Client: An exposed sheet face mixes aromatic and aliphatic side chains with loops full of charges. How does a binder cover the greasy parts and still suit their polar neighbours? My target is a fibronectin type-III domain of human Protein turtle homolog B.

Target sequence: APGSVRVQVSMTTANVSWEPGYDGGYEQTFSVWMKRAQFGPHDWLSLPVPPGPSWLLVDTLEPETAYQFSVLAQNKLGTSAFSEVVTVNTLAF

Starting minibinder, 91 residues: SKSPEQLNLEEAMEEQKKYGDKISDEKFDELLKELYEKYGVSEEDQKKIKKKAKKKYNQVEGIMTEEAAKDTIFVTIKNHLRKKKLELLNQ

This is the structural model for those sequences.
């Protein structure tokens, strides 16, 4: 699983970063999963990460709102476990 | 044991594997139009908002519920109008 997930917020964005961890000898791809904390389990959104960086800038967030983030890795053999879920509040406008 | 948040997320991934769908591009456009009318969005602002909202829509893989789509559009509208208002006050 990706480790050390950090989220740095603004009023409407969140920069999500992680440690990619062990790749098993195969190239990994990552996705950031996000949800408003108050929404239910069907409202998680998966945002694929472009190859290369171990970060994704998430935009289009409501100010002063709690969001949850987790990171998933995938290679040709399968998917990792989800990282721990990080809950952050965006800043006030 | 797993947190409620992790159980929530595992459920979402399992549903994505089973169904693998998000609302159609056509339905998303219908929601955009409905929300433009609801919030009285000018035609000029509609073009800019649509571009941003569709970018987010296209970024999402897997499931996107109608409720998540409406929220995405709503947040896009609000953030655009807040930014425009702030720019006018700073001129």
């Amino acid at each position: 699983a990706p480790g050390s997930v950090r989220v740095q917020v603004s009023m409407t964005t969140a920069n999500v970063s992680w440690e990619p961890g062990y790749d098993g000898g195969y190239e990994q791809t990552f996705s950031v999963w996000m949800k408003r904390a108050q929404f239910g389990p069907h409202d998680w959104l998966s945002l694929p990460v472009p190859p290369g960086p171990s970060w994704l800038l998430v935009d289009t967030l409501e100010p002063e709102t709690a969001y949850q983030f987790s990171v998933l890795a995938q290679n040709k053999l399968g998917t990792s476990a989800f990282s721990e879920v990080v809950t952050v509040n965006t800043l006030a406008f | 044991s797993k947190s409620p948040e992790q159980l929530n997320l595992e459920e979402a991934m399992e549903e994505q594997k089973k169904y693998g769908d998000k609302i159609s591009d056509e339905k998303f456009d219908e929601l955009l139009k409905e929300l433009y009318e609801k919030y009285g969005v000018s035609e000029e602002d509609q073009k800019k908002i649509k571009k941003k909202a569709k970018k987010k829509y296209n970024q999402v893989e897997g499931i996107m519920t109608e409720e998540a789509a409406k929220d995405t559009i709503f947040v896009t509208i609000k953030n655009h109008l807040r930014k425009k208002k702030l720019e006018l006050l700073n001129q």

Consultant: Binder helix 1 lies across the aromatic patch, a loop pairs with a strand, and helices 3 and 4 meet charged loops. All structures and effects here come from a model's predictions, with nothing measured in a lab. Each candidate is compared with the working design, the best so far.

Client: What does R82->K do in binder helix 4?

Consultant: It is predicted to be harmless. Arginine forms a salt bridge with target E62 and rests against P63 and F93. Lysine keeps only the F93 contact, which binder L86 now shares. That bridge seems dispensable, but with no gain, R82 stays.

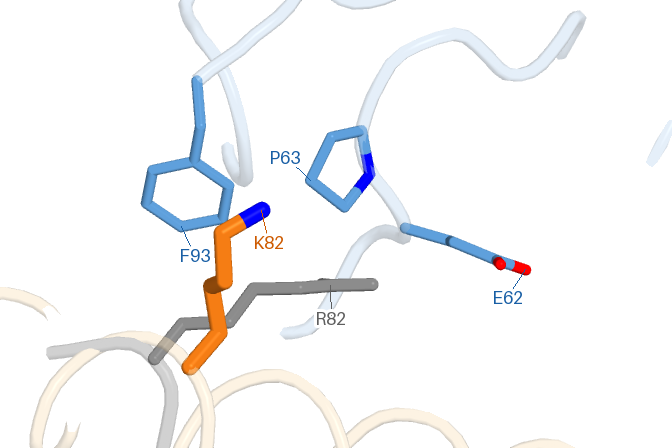
R82->K, with the old side chain in gray, the new one in orange, and target E62, P63 and F93 in blue. Only one of the repeated predictions is pictured each time, with dashes for its possible hydrogen bonds; the description keeps to bonds found in a majority of the models.

Client: And D71->S, in the same helix?

Consultant: Predicted affinity falls. Serine still touches target F39 but cannot supply aspartate's salt bridge to target R36. Binder R82 also loses its bridge, but since that loss is tolerated in R82->K, the missing charge beside R36 is the likelier cause. D71 stays.

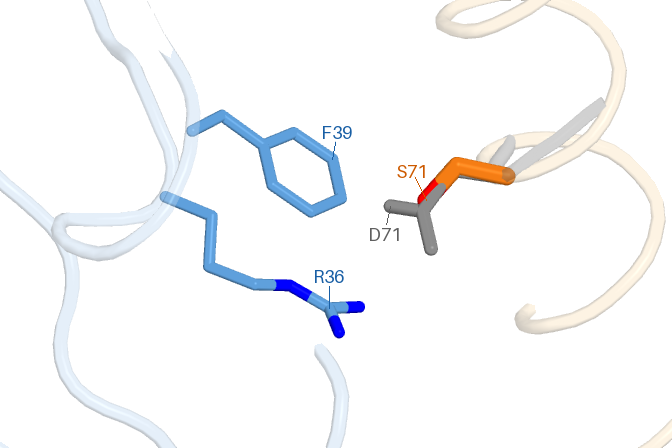
D71->S beside target R36 and F39.

Client: What about E5->L, early in helix 1?

Consultant: Predicted affinity holds steady. Glutamate lies against target V85, and leucine reaches both V85 and Q68. The extra contact brings no evident benefit, so E5 remains.

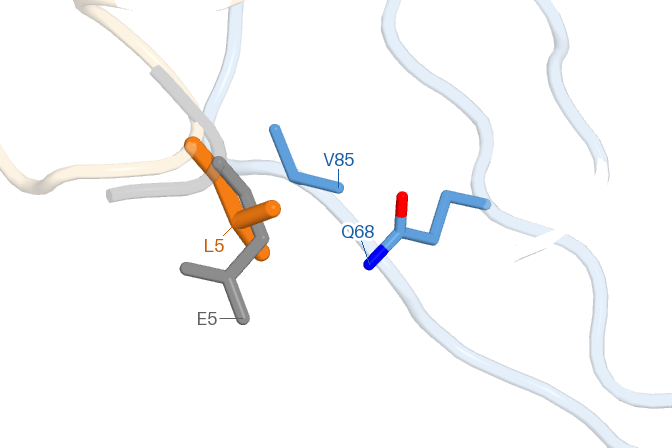
E5->L with target Q68 and V85.

Client: Further along that helix, how does M13->L fare?

Consultant: This change is predicted to be helpful, and it enters the working design. Methionine contacts target W33 and F82; leucine keeps both and adds target L72. Its branched, less flexible side chain probably fits this hydrophobic patch more snugly.

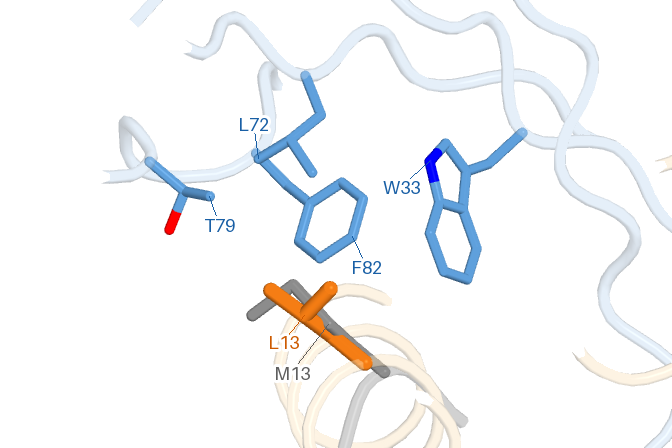
M13->L among target W33, L72 and F82.

Client: What happens with N8->E, also in helix 1?

Consultant: Predicted affinity rises. Asparagine touches only target P41, whereas glutamate also lies against target W44 and hydrogen bonds to it. The longer side chain plausibly brings an acceptor within reach of the tryptophan. E8 is carried forward.

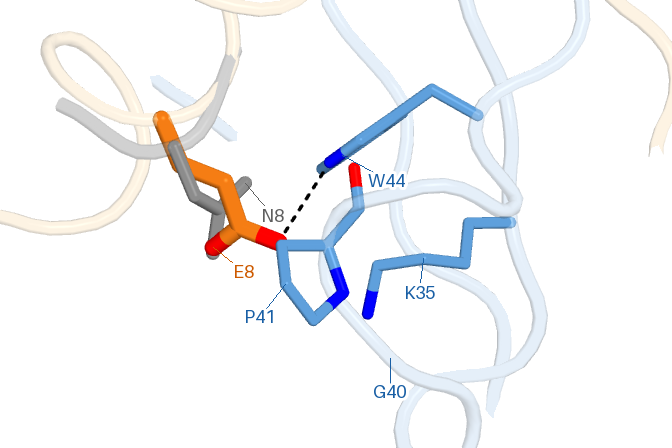
N8->E near target K35, P41 and W44.

Client: And the charge reversal E67->R in helix 4?

Consultant: It is predicted to be helpful. Glutamate puts a negative charge close to target D43. Arginine forms a salt bridge there and leans on target F39, so a likely repulsion becomes an attraction. The working design takes R67.

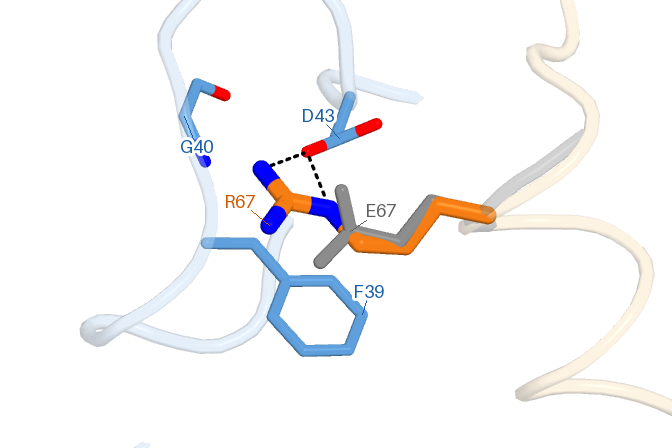
E67->R beside target F39 and D43.

Client: Back in helix 1, what does E5->Y do?

Consultant: Predicted affinity falls, so E5 stays. Tyrosine keeps the contact with target V85 and adds packing and a hydrogen bond to target Q68, but binder Q6 loses touch with target E84. The large ring may disturb the seating of this helix end.

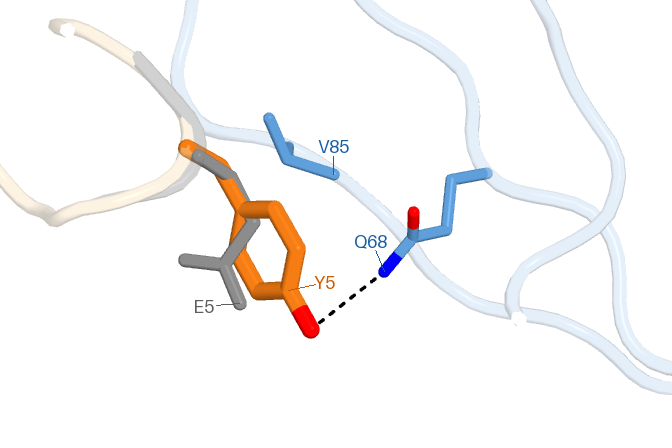
E5->Y with target Q68 and V85.

Client: How about N79->F in helix 4?

Consultant: The change is predicted to be harmless. Both residues touch target T12. Phenylalanine gives up a hydrogen bond to the backbone of target L61 and gains contact with target T60, apparently an even trade. N79 remains.

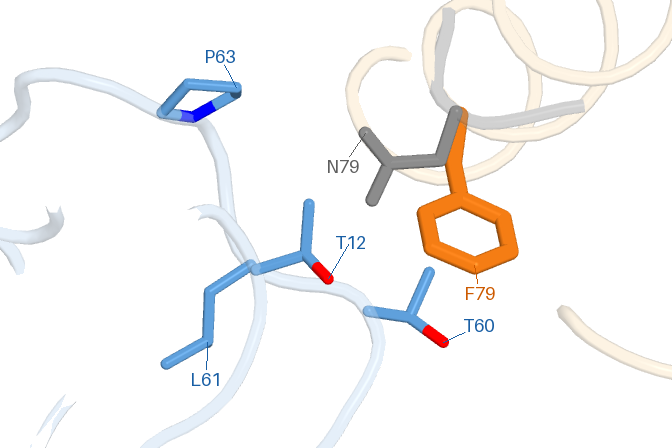
N79->F near target T12, T60 and L61.

Client: What of A68->H, in that same helix?

Consultant: Predicted affinity falls sharply. Alanine only grazes target D43 and L45, while histidine presses against both. Some contacts form elsewhere, but binder Q59, M64 and T65 lose their packing with target L47, L45 and H42, respectively. The ring probably needs more room than exists and shifts the neighbouring binder loop. A68 stays.

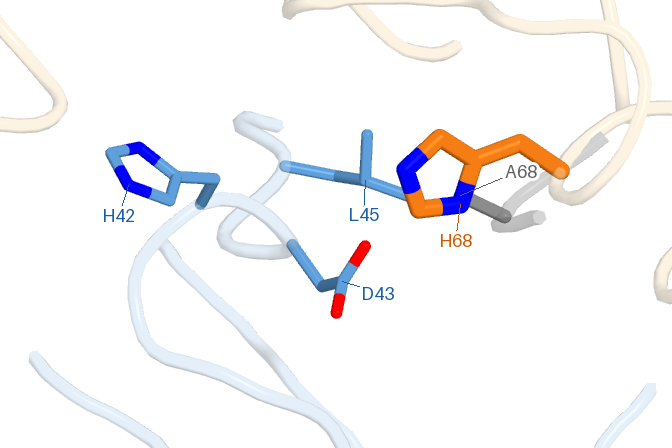
A68->H beside target H42, D43 and L45.

Client: And E15->Y in helix 1?

Consultant: Predicted affinity is about the same. A hydrogen bond to target H42 gives way to ring packing against it. Binder E8 gains a salt bridge to target K35, and binder E11 meets target P41, yet there is no net benefit. E15 is retained.

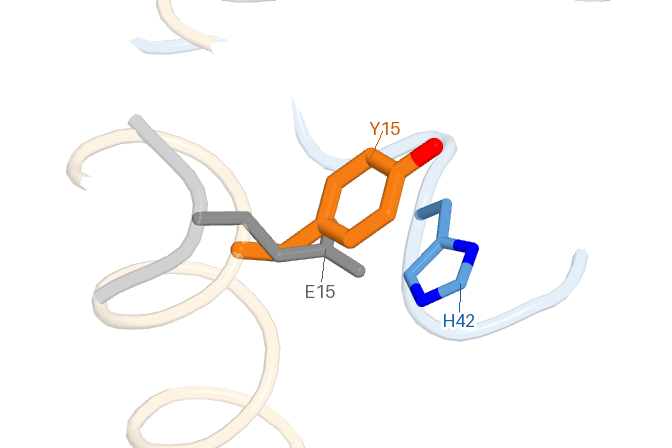
E15->Y with target H42.

Client: What does E5->R do?

Consultant: It is predicted to be harmful, and E5 stays. Arginine touches target V85 just as glutamate does, and binder V60 gains contact with target L47, so the contacts don't explain the drop. With leucine tolerated and tyrosine disfavored, size may matter here.

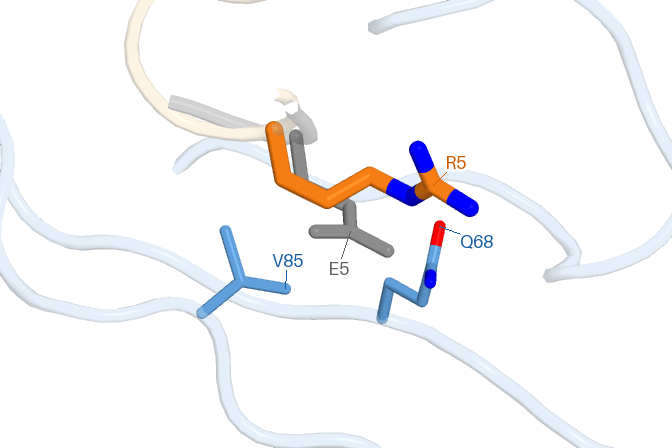
E5->R near target Q68 and V85.

Client: In helix 3, how does K56->H fare?

Consultant: It is predicted to be harmless. Lysine donates a hydrogen bond to the backbone of target D59, while histidine merely brushes target L45, D59 and T60. That bond appears to contribute little. The working design keeps K56.

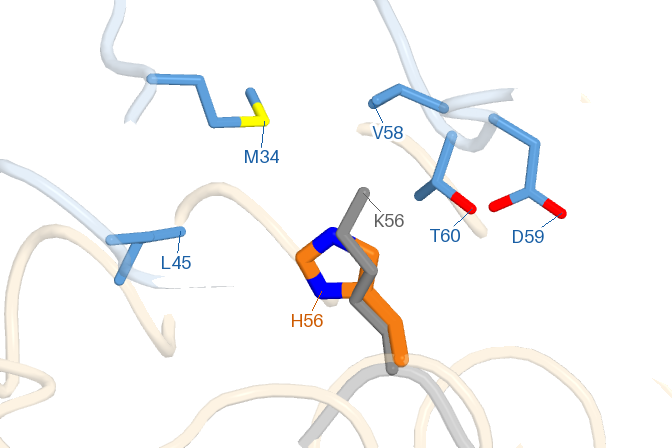
K56->H near target L45, D59 and T60.

Client: And K56->Y?

Consultant: Here predicted affinity falls, so lysine remains. Tyrosine trades the backbone bond for packing against target L45 and L47. Binder K52 gains a salt bridge to target D59, while binder R82 loses its own to target E62. Each lost bond is dispensable in another candidate, so perhaps the bulkier ring shifts how the binder sits.

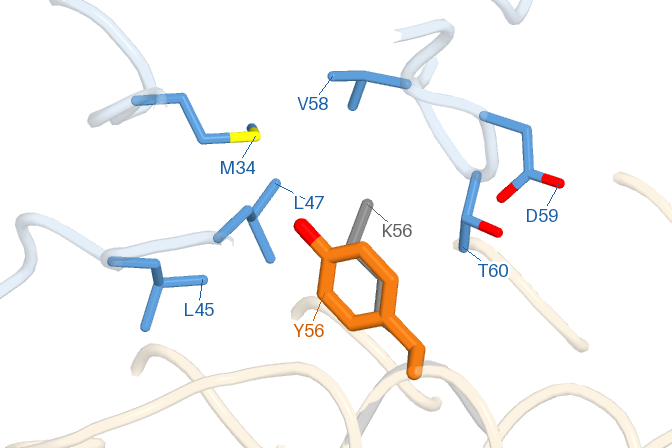
K56->Y with target L45, L47 and D59.

Client: What about A12->D in helix 1?

Consultant: That change is predicted to be harmful. Alanine sits against target W44, whereas aspartate makes only glancing contact with it and its neighbours. Binder D71 also loses packing against target R36. A carboxylate is costly to strip of water, which probably makes it a poor match for this aromatic surface. A12 stays.

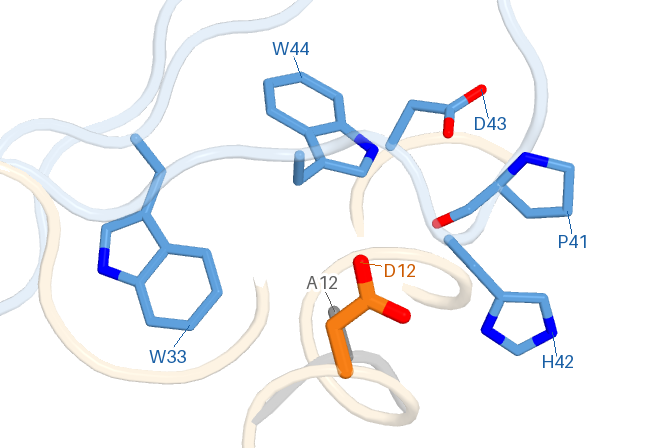
A12->D among target W33, P41, H42 and W44.

Client: Next door, what does L13->R do?

Consultant: Predicted affinity drops. Arginine keeps the contacts with target W33, L72 and F82 and adds a hydrogen bond to target T79, while binder E8 pairs with target K35. Placing a charge in the hydrophobic patch likely costs more than those bonds return. L13 is kept.

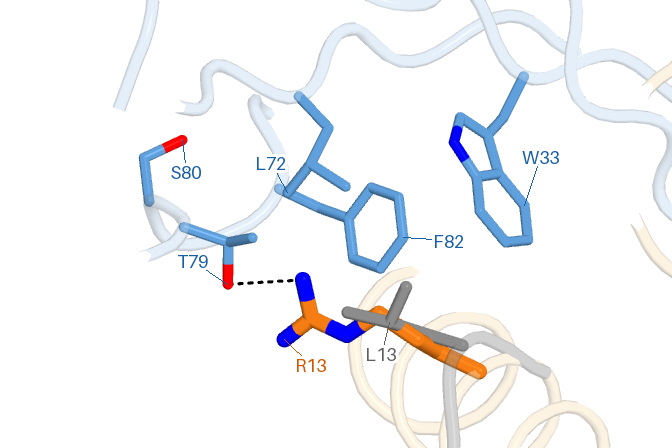
L13->R among target W33, L72, T79 and F82.

Client: How does T72->I in helix 4 turn out?

Consultant: Predicted affinity rises, and I72 joins the working design. Threonine grazes target T60, and isoleucine lightly touches target L45 as well. Elsewhere, binder Q6, K56 and V60 gain contacts with target S83, T60 and L47, respectively. A nonpolar side chain may settle the interface better, though its own contacts are too faint to explain much.

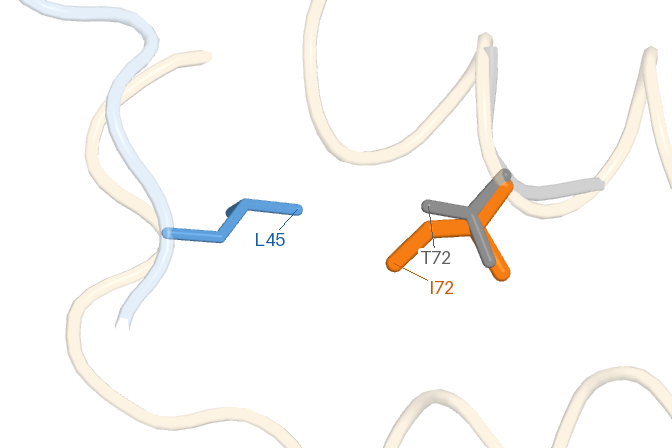
T72->I beside target L45.

Client: And K78->R, further along?

Consultant: Predicted affinity is essentially unchanged. Either residue forms a salt bridge with target E62, suggesting that either positive group serves. K78 remains.

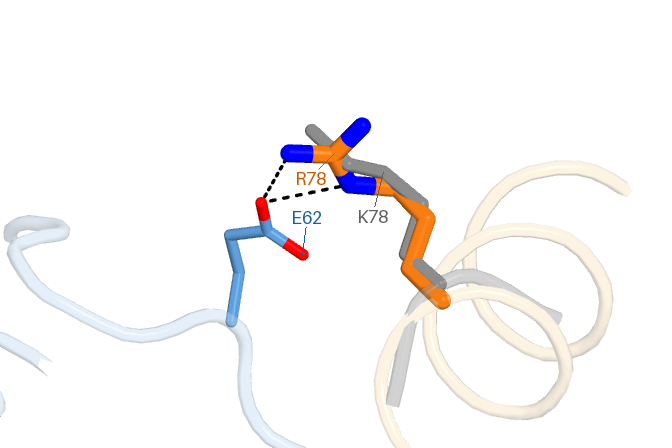
K78->R with target E62.

Client: What about M64->L in the binder's loop?

Consultant: It is predicted to be harmless. Leucine meets target H42 more fully than methionine does, and binder A68 settles against target L45. However, binder E61 loses contact with target P48, and binder T65 loses both its packing with target H42 and its hydrogen bond to D43. Gains and losses may cancel, and M64 stays.

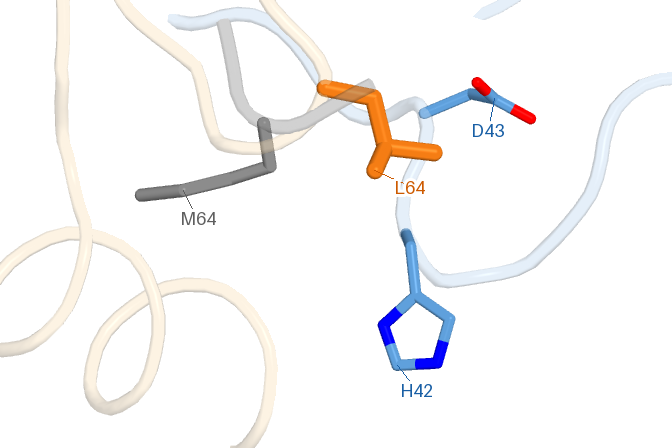
M64->L near target H42 and D43.

Client: And its neighbour, I63->V?

Consultant: Predicted affinity stays level. Both branched side chains rest against target L45, so isoleucine's extra carbon seems unimportant. I63 is retained.

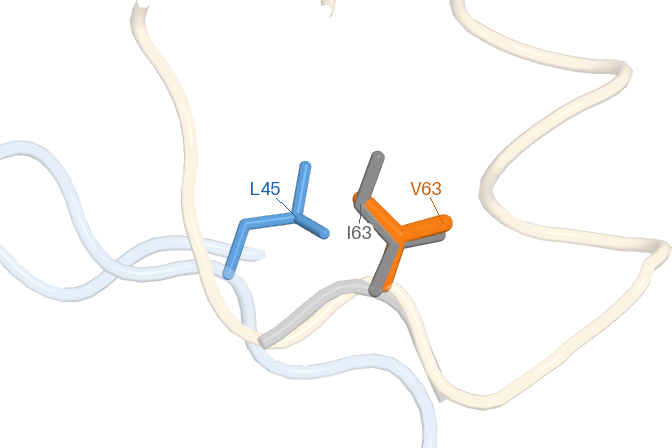
I63->V beside target L45.

Client: Which design comes out best overall?

Consultant: The one carrying M13->L, N8->E, E67->R and T72->I. Its predicted affinity is far above that of the start, and its interface is modelled with confidence.

Its sequence: SKSPEQLELEEALEEQKKYGDKISDEKFDELLKELYEKYGVSEEDQKKIKKKAKKKYNQVEGIMTERAAKDIIFVTIKNHLRKKKLELLNQ

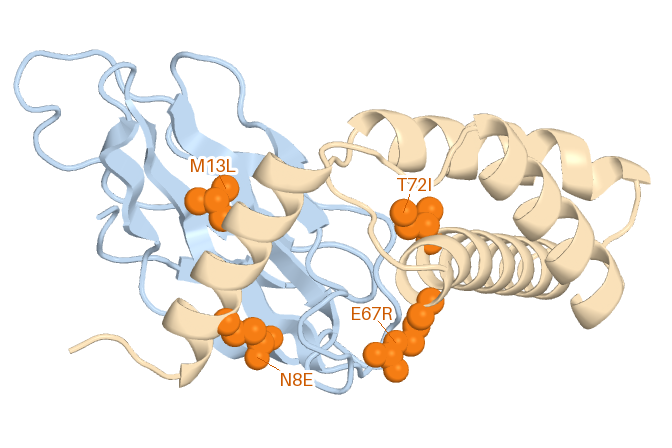
The whole final complex, with the target in pale blue, the binder in pale orange, and side chains that differ from the start as orange spheres.

Client: So what does this target want from a binder?

Consultant: On helix 1, the predictions favor nonpolar residues over the target's W33, W44, L72 and F82. Binder L9, A12 and L13 cover that patch, with E8 hydrogen bonding to W44 at its rim. In the binder's loop, E61 pairs backbone to backbone with target S46, while V60 and a branched residue at 63 cover target L45.

On helix 4, they favor complementary charges: arginine at 67 for target D43, aspartate at 71 for target R36, and lysine or arginine at 78 for target E62. Among these sit a small residue at 68, isoleucine at 72, and V75 against target T60, L61 and E62.

They disfavor charges at binder positions 12 and 13, tyrosine or arginine at 5, tyrosine at 56, losing the acid at 71 and, most strongly, histidine's bulk at 68. Added contacts alone are a poor guide to predicted affinity here, since a side chain also has to suit the space and polarity around it.